User: How can a nanobody grip a surface where acidic side chains lie among aromatic and aliphatic ones? That is the problem at this site on the S-protein homolog from Erythranthe guttata.

Target: MASEKRKCIITPKYTIYVANSLPSDSPQLRLHCASKDDDLGFHNLTTGQIFKWDFCNSYIQNTLFFCHLWWGSKDRAFVVFSSKHRNECFSHSCYWEADPEGILFDGVYPPQILVKYYDWKNASGI

Starting nanobody: QVQLVESGGGLVQVGGSLRLSCVVSGSIFEGSVIGWYRQAPGKRREMVADINNQGIANYAGSVKGRFTISRDNAKKTSYLQMNNVKPEDTGVYYCRLVDDQLYWGQGTQVTVSS

Predicted starting complex, target first:
């Protein structure tokens, strides 16, 4: 159980959470998250599971992560972190949650007040 | 003590325009993210627009092209210009400020009538 070591000597460390809050009797959440420099791969989450990662906000303030989420016939792609809007993650945590009503966000972990930022879309654009 | 006061809500006809204001007191404001959120009865509060300390704005897809968020740091005020309003824009509109803490306003009612 070695401590996880992230090299954030001068810049702050941010942690991104993507949580599945969808009904357990519905399809699992599939997600794919990436930045220009890092592809975090595809992951399947059961209800209650959280995919998380941390990174150092770059000195040049140009970090951008996006995620694509699939839920059965629905999907949504969106920006989960942008250095230009990092203040919304005011505790250096950006919490996103997949919910039947859409994609919810709070800038603190554990979340306190979740707000819907995006709707689900039908995967075929219907 | 930080206070956010929304104003400018009211009744507006479909296709009309309305301008909301949020005046902030007790905060530095300049280093903050300020935004507008709305809640219809029985629905979850949802993001409408926000704007960071550098003036970079984000919009919900449902309002992009119709609403414009702005800020005036000297007046510690954010504005939401609502154009071409639709029935689904009806709800209570809340101002939110994020500085070293998160603050919500009391809300202002917007009702879009046909």
């Amino acid at each position: 159980m070695a401590s996880e070591k992230r090299k954030c000597i001068i810049t702050p460390k941010y942690t991104i959470y993507v949580a599945n809050s969808l009904p357990s009797d519905s399809p699992q959440l599939r997600l794919h998250c990436a930045s220009k420099d890092d592809d975090l791969g595809f992951h399947n989450l059961t209800t209650g599971q959280i995919f998380k990662w941390d990174f150092c906000n770059s000195y040049i303030q140009n970090t951008l992560f996006f995620c694509h989420l699939w839920w059965g016939s629905k999907d949504r792609a969106f920006v989960v972190f942008s250095s230009k809007h990092r203040n919304e993650c005011f505790s250096h945590s950006c919490y996103w949650e997949a919910d039947p009503e859409g994609i919810l966000f709070d800038g603190v972990y554990p979340p306190q007040i979740l707000v819907k930022y995006y709707d689900w879309k039908n995967a075929s654009g219907i | 003590q930080v206070q956010l006061v929304e104003s400018g809500g009211g009744l507006v006809q479909v296709g009309g325009s309305l301008r909301l204001s949020c005046v902030v007191s007790g905060s530095i404001f300049e280093g903050s993210v300020i935004g507008w959120y709305r809640q219809a009865p029985g629905k979850r509060r949802e993001m409408v627009a926000d704007i960071n300390n550098q003036g970079i704005a984000n919009y919900a897809g449902s309002v992009k092209g119709r609403f414009t968020i702005s800020r005036d740091n000297a007046k510690k005020t954010s504005y939401l210009q609502m154009n071409n309003v639709k029935p689904e824009d009806t709800g209570v509109y809340y101002c939110r400020l994020v500085d070293d803490q998160l603050y919500w306003g009391q809300g202002t009612q917007v009702t879009v009538s046909s």

Model: It has to cover the greasy patches while accommodating the charges. Every structure and binding effect here comes from computation, not experiment. Numbering is sequential along each chain, rather than by an antibody scheme.

Initially, the binder's framework residues R45 and M47 form backbone hydrogen bonds with target K116, while Y37 and W104 rest on target V115. Binder R44 and E46 make salt bridges with target E101 and K116, respectively, and CDR3 reaches target N87 and F90.

User: Characterise the predicted outcome of L102Y, in CDR3.

Model: Improved binding is predicted. Leucine lies against target F90. Tyrosine keeps that contact and adds hydrogen bonds to the backbone of target E88 and G107, so a ring with a polar tip seems to suit this spot. Binder R44 also gains a salt bridge to target D99. This variant becomes the current lead.

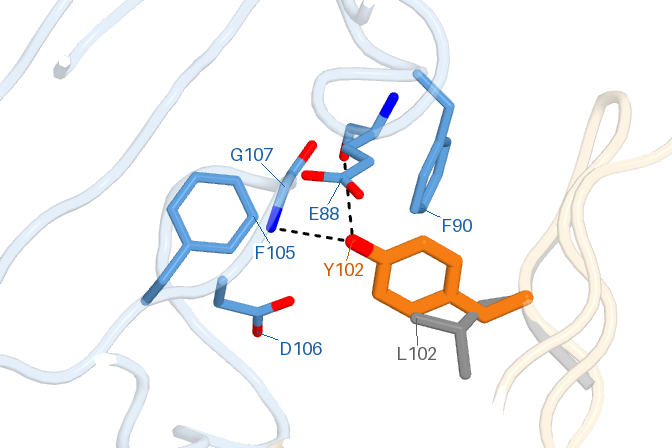
L102Y near target E88, F90 and G107, with the old side chain gray, the new one orange and target residues blue. The close-ups each come from a single predicted structure, whose polar contacts are dashed; some don't hold up in repeat predictions, and the text doesn't count them.

User: Is the D100I variant expected to bind less well than the current lead?

Model: No, about as well. Both residues only graze target F90, so this CDR3 position probably gains little from a greasy side chain. D100 stays.

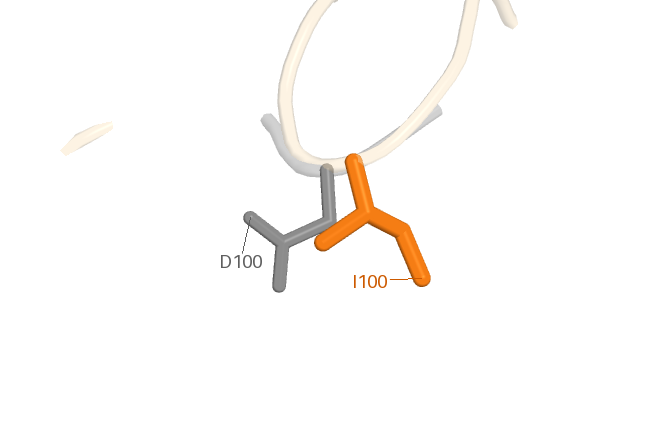
D100I, with no target residue close enough to draw.

User: What would you anticipate from I34M in CDR1 with D100W, Q101G and Y102I in CDR3?

Model: A steep predicted decline, with no reliable binding pose. Binder I34 and Q101 have no steady target contact and D100 only a marginal one. Losing the hydrogen-bonding Y102 is a plausible cause, but the mutations arrive together.

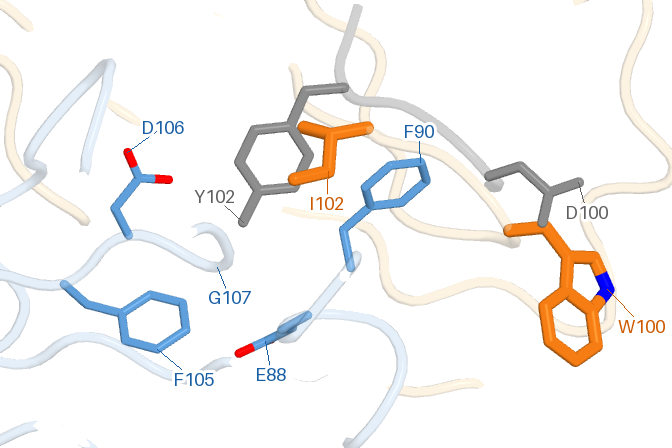
Y102I and D100W, with target E88, F90 and G107.

User: True or false: V33T, D50P, D99E and Y102K together would outperform the current lead.

Model: False, the variant is predicted to do far worse and has no trustworthy pose. Binder V33 and D99 only brush target N87 and F90, respectively. Replacing D50 in CDR2 removes a like charge near target E88, but proline could distort the binder, and the tyrosine goes too. No single mutation can be blamed.

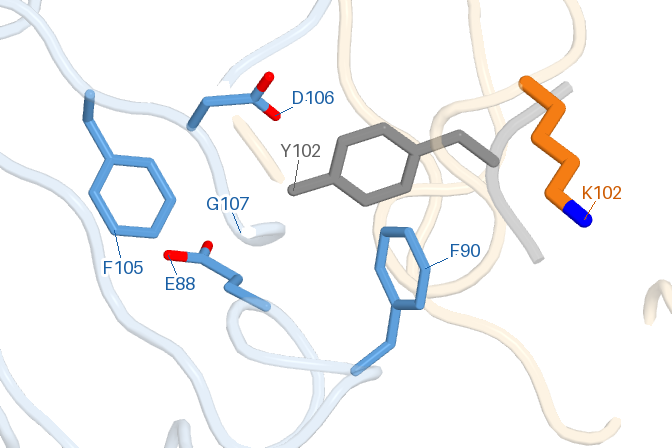
Y102K, laid onto the earlier design's pose, near target E88, F90 and G107.

User: Rate Y102I alone as positive, negative or null for predicted affinity.

Model: Strongly negative, most likely. Isoleucine has neither the ring that meets target F90 nor a hydroxyl, and no dependable pose emerges. This mutation alone could account for the decline of the earlier combination containing it.

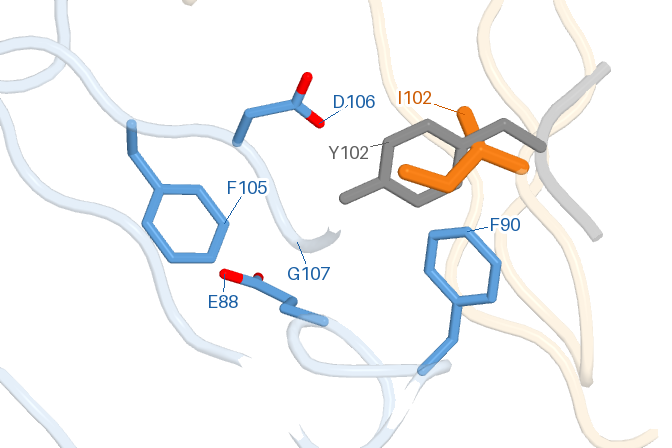
Y102I beside target E88, F90 and G107.

User: How would you characterise R96L, at the base of CDR3?

Model: Severely impaired binding is predicted, with no settled pose. The arginine only skims target Y117, so its contacts don't explain the loss. It may support the loop or offset the site's negative charge.

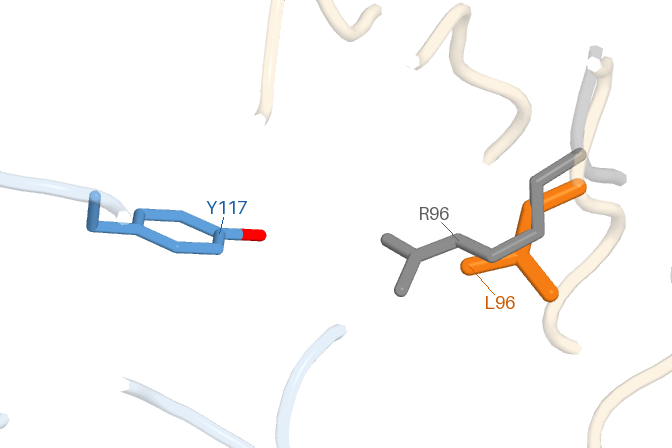
R96L near target Y117.

User: Does the R96Y variant bind less well than the current lead in the model?

Model: Yes, far less well, and its placement is uncertain. An aromatic ring near target Y117 seems no better than leucine as a substitute for the long, positive arginine.

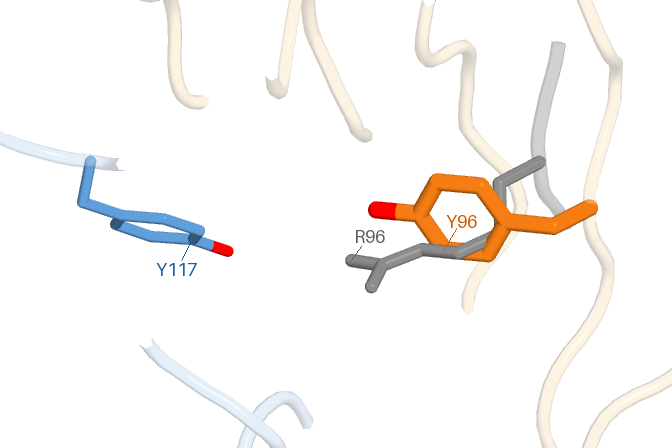
R96Y near target Y117.

User: What would you expect from V98H, in CDR3?

Model: Essentially no predicted change. Valine hardly reaches target N87, whereas histidine hydrogen-bonds to its backbone and presses against target N87, E88 and F90. Binder D50 no longer sits close to target E88, but binder Y102 loses its bond to target G107. Gains and losses may cancel, and V98 stays.

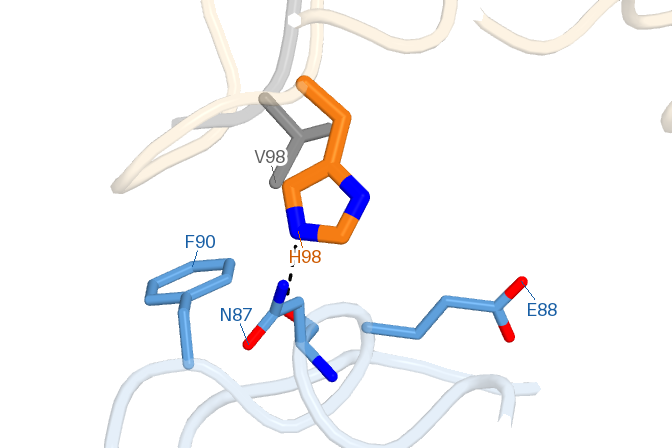
V98H with target N87, E88 and F90.

User: True or false: V33S, R96L, V98T and Y102M together would beat the current lead.

Model: False, they are predicted to fall far behind, with no credible pose. The binder's two valines only brush target N87, but the variant also gives up Y102 and includes R96L, which is damaging by itself.

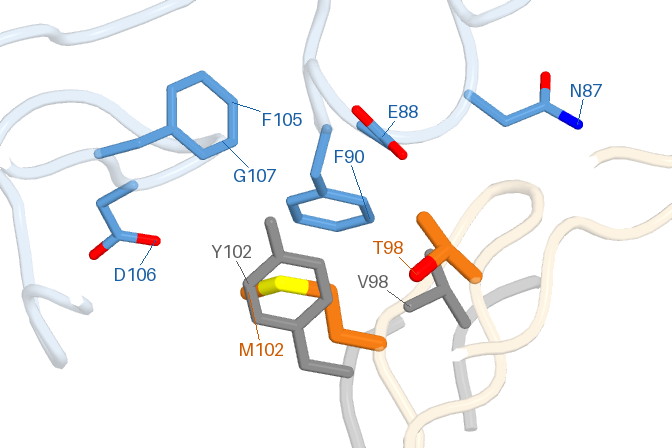
Y102M and V98T, with target N87, E88, F90 and G107.

User: How does V98P rate for affinity?

Model: Positive, by prediction. Proline only grazes target N87 and E88, so it may act by constraining CDR3. Binder V33 now rests on target H85, and binder R96 on target F90. Binder R44 trades target D99 for E101, while binder E46 loses its packing and salt bridge with target K116. This variant becomes the current lead.

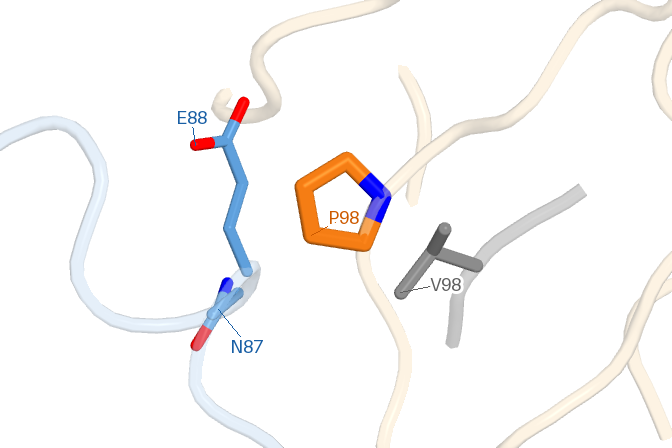
V98P near target N87 and E88.

User: Characterise the outcome of Q101A, in CDR3.

Model: Binding is predicted to be unchanged. Glutamine and alanine both make only glancing contact with target F90, so the amide appears dispensable. The current lead stands.

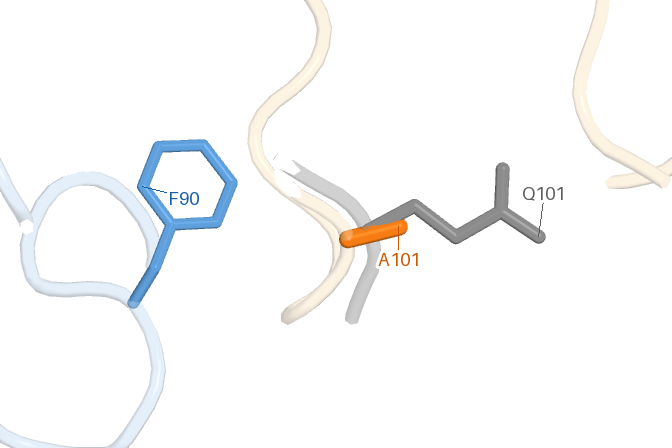
Q101A near target F90.

User: With P98 in place, is the Y102I variant expected to bind less well than the current lead?

Model: Yes, much less well. Here the tyrosine lies against target F90, D106, V108 and Q112 and hydrogen-bonds to D106. Isoleucine keeps only F90, and binder R96 loses its packing on that ring. New contacts from binder V33 and I56 to target E88 and K84, respectively, evidently don't compensate.

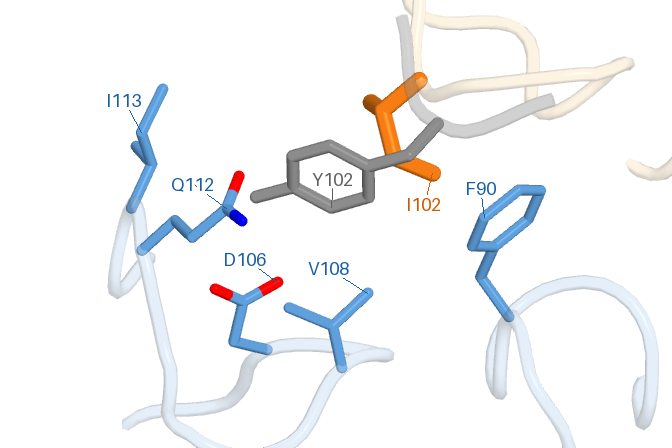
Y102I among target F90, D106, V108 and Q112.

User: What would you anticipate from Y102S?

Model: Essentially no predicted change, so the tyrosine stays. Serine also keeps only target F90, while binder R45 and R96 lose their packing on target V115 and F90, respectively. Lost tyrosine contacts therefore cannot fully explain isoleucine's decline. Perhaps its branched, nonpolar shape fits this loop poorly.

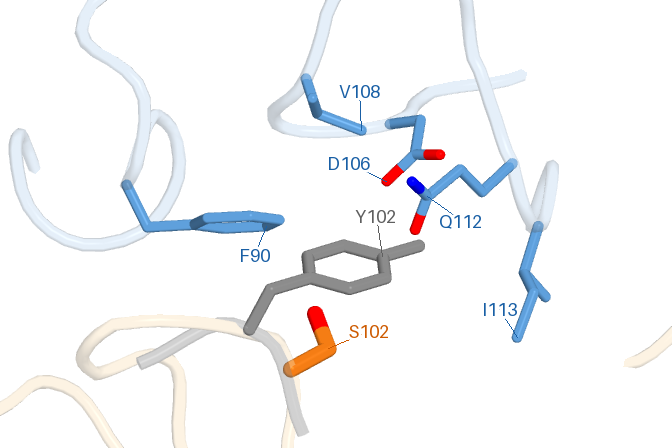
Y102S among target F90, D106, V108 and Q112.

User: True or false: F29S and V33Q in CDR1, with D100T and Q101A, would outperform the current lead.

Model: True, according to the prediction. Binder position 29 has no steady contact either way, Q33 trades valine's packing on target H85 for light contact with H85 and E88, and T100 and A101 skim target F90. Binder R44 returns from target E101 to D99, binder R45 gains target I113, and binder R96 eases off target F90. Removing an acid near an acidic site may help, although D100I was neutral, and no mutation can be singled out. All four carry forward into the current lead.

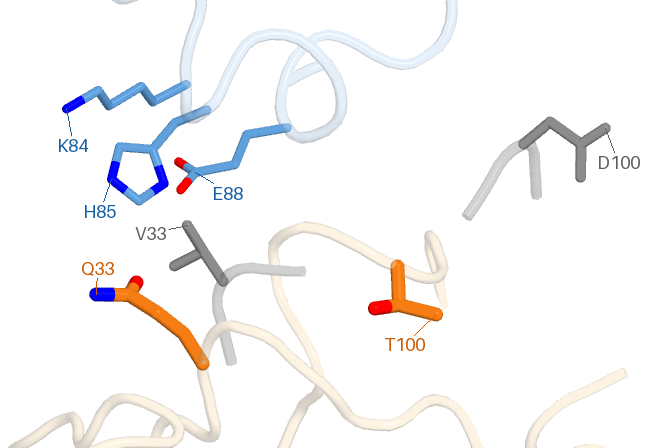
V33Q and D100T, with target K84, H85 and E88.

User: Rate A101K for predicted affinity.

Model: Negative, most likely. Lysine lies more fully against target F90, and binder Q33 gains a hydrogen bond to target E88. However, binder D50 approaches that same acid, R44 switches from target D99 to E101, and binder R45 and Y102 lose their packing on target I113 and D106, respectively. The longer side chain may nudge the whole interface.

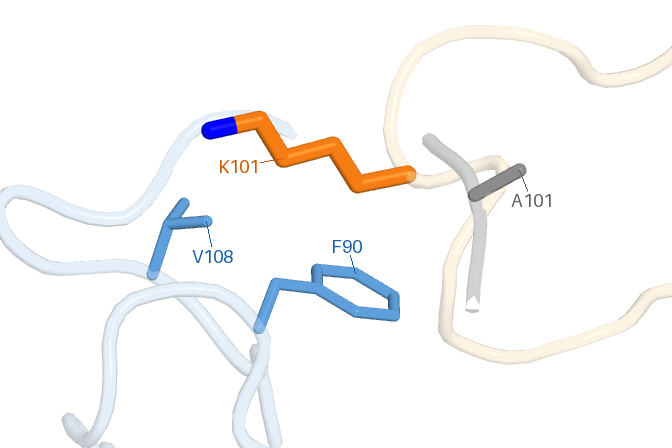
A101K near target F90 and V108, with the old binder laid onto the new pose.

User: Characterise the outcome of R96I.

Model: Greatly impaired binding is predicted, without a reliable pose. The arginine now only brushes target F90, so direct contact again fails to explain why a hydrophobic replacement costs so much.

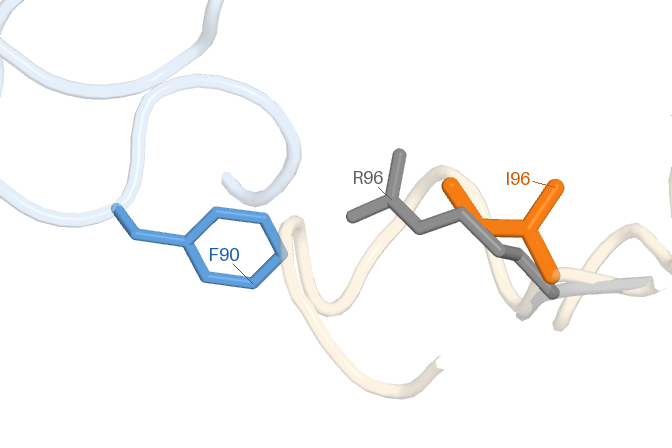
R96I, laid onto the earlier design's pose, near target F90.

User: Is the A101W variant predicted to bind less well than the current lead?

Model: Yes, less well. Tryptophan, like alanine, scarcely meets target F90. Binder Q33, R44 and D50 shift as they do with lysine, and binder R45 loses target I113 and V115. Large residues here seem to disturb the framework's fit.

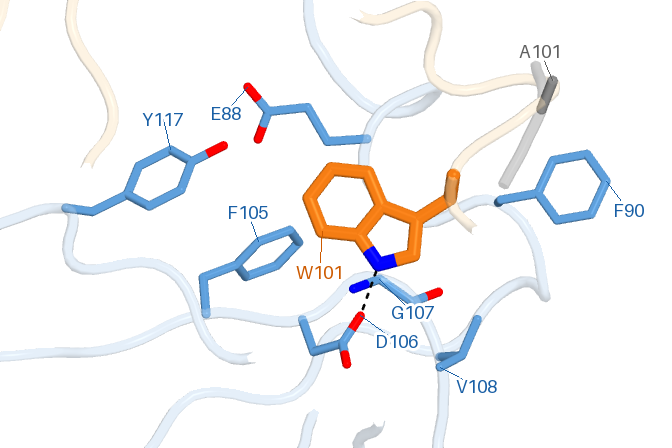
A101W near target E88, F90 and V108, with the old binder laid onto the new pose.

User: What would you expect from R96W?

Model: A sharp predicted decline, with no convincing pose. A large ring near target F90 does not replace arginine, consistent with a need for its charge or structural support.

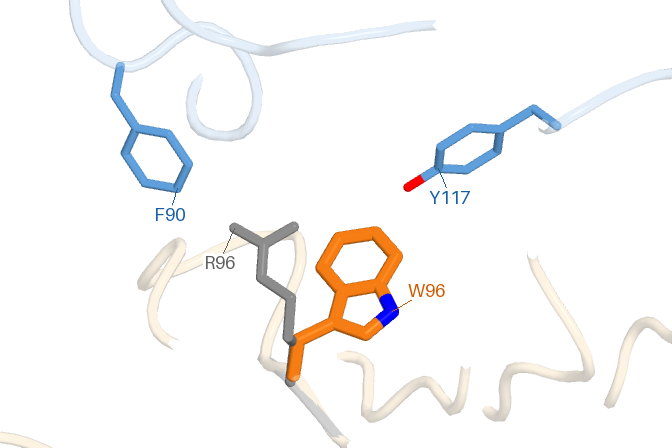
R96W, laid onto the earlier design's pose, near target F90 and Y117.

User: Which design comes out best, and what does this target want?

Model: The best carries F29S, V33Q, V98P, D100T, Q101A and L102Y. It is predicted to bind far better than the start, with a confidently modelled interface.

Final nanobody: QVQLVESGGGLVQVGGSLRLSCVVSGSISEGSQIGWYRQAPGKRREMVADINNQGIANYAGSVKGRFTISRDNAKKTSYLQMNNVKPEDTGVYYCRLPDTAYYWGQGTQVTVSS

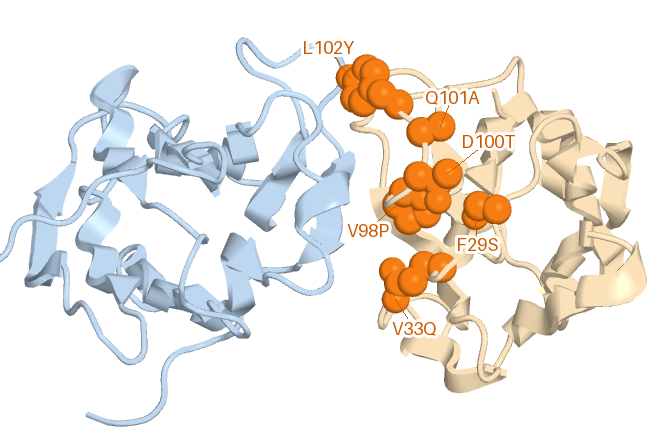
The whole final complex, target pale blue and binder pale orange, with side chains that differ from the start as orange spheres.

The predictions favor a binder whose framework carries much of the interface, though those positions are never varied here. Binder R45 and M47 pair with the backbone of target K116, and binder E46 meets its charge. The aromatic Y37 and W104 cover target V115, with Y37 hydrogen-bonding to target Y117 and W104 reaching target I113. The positive R44 bridges target E97 and D99.

In CDR3, they favor arginine at 96, proline at 98 and a compact residue at 101. At 102 they favor tyrosine, which lies against target F90 and V108 and hydrogen-bonds to target D106, although serine ties with it once P98 is present. They argue against hydrophobic or aromatic replacements at 96, lysine or tryptophan at 101, and isoleucine at 102.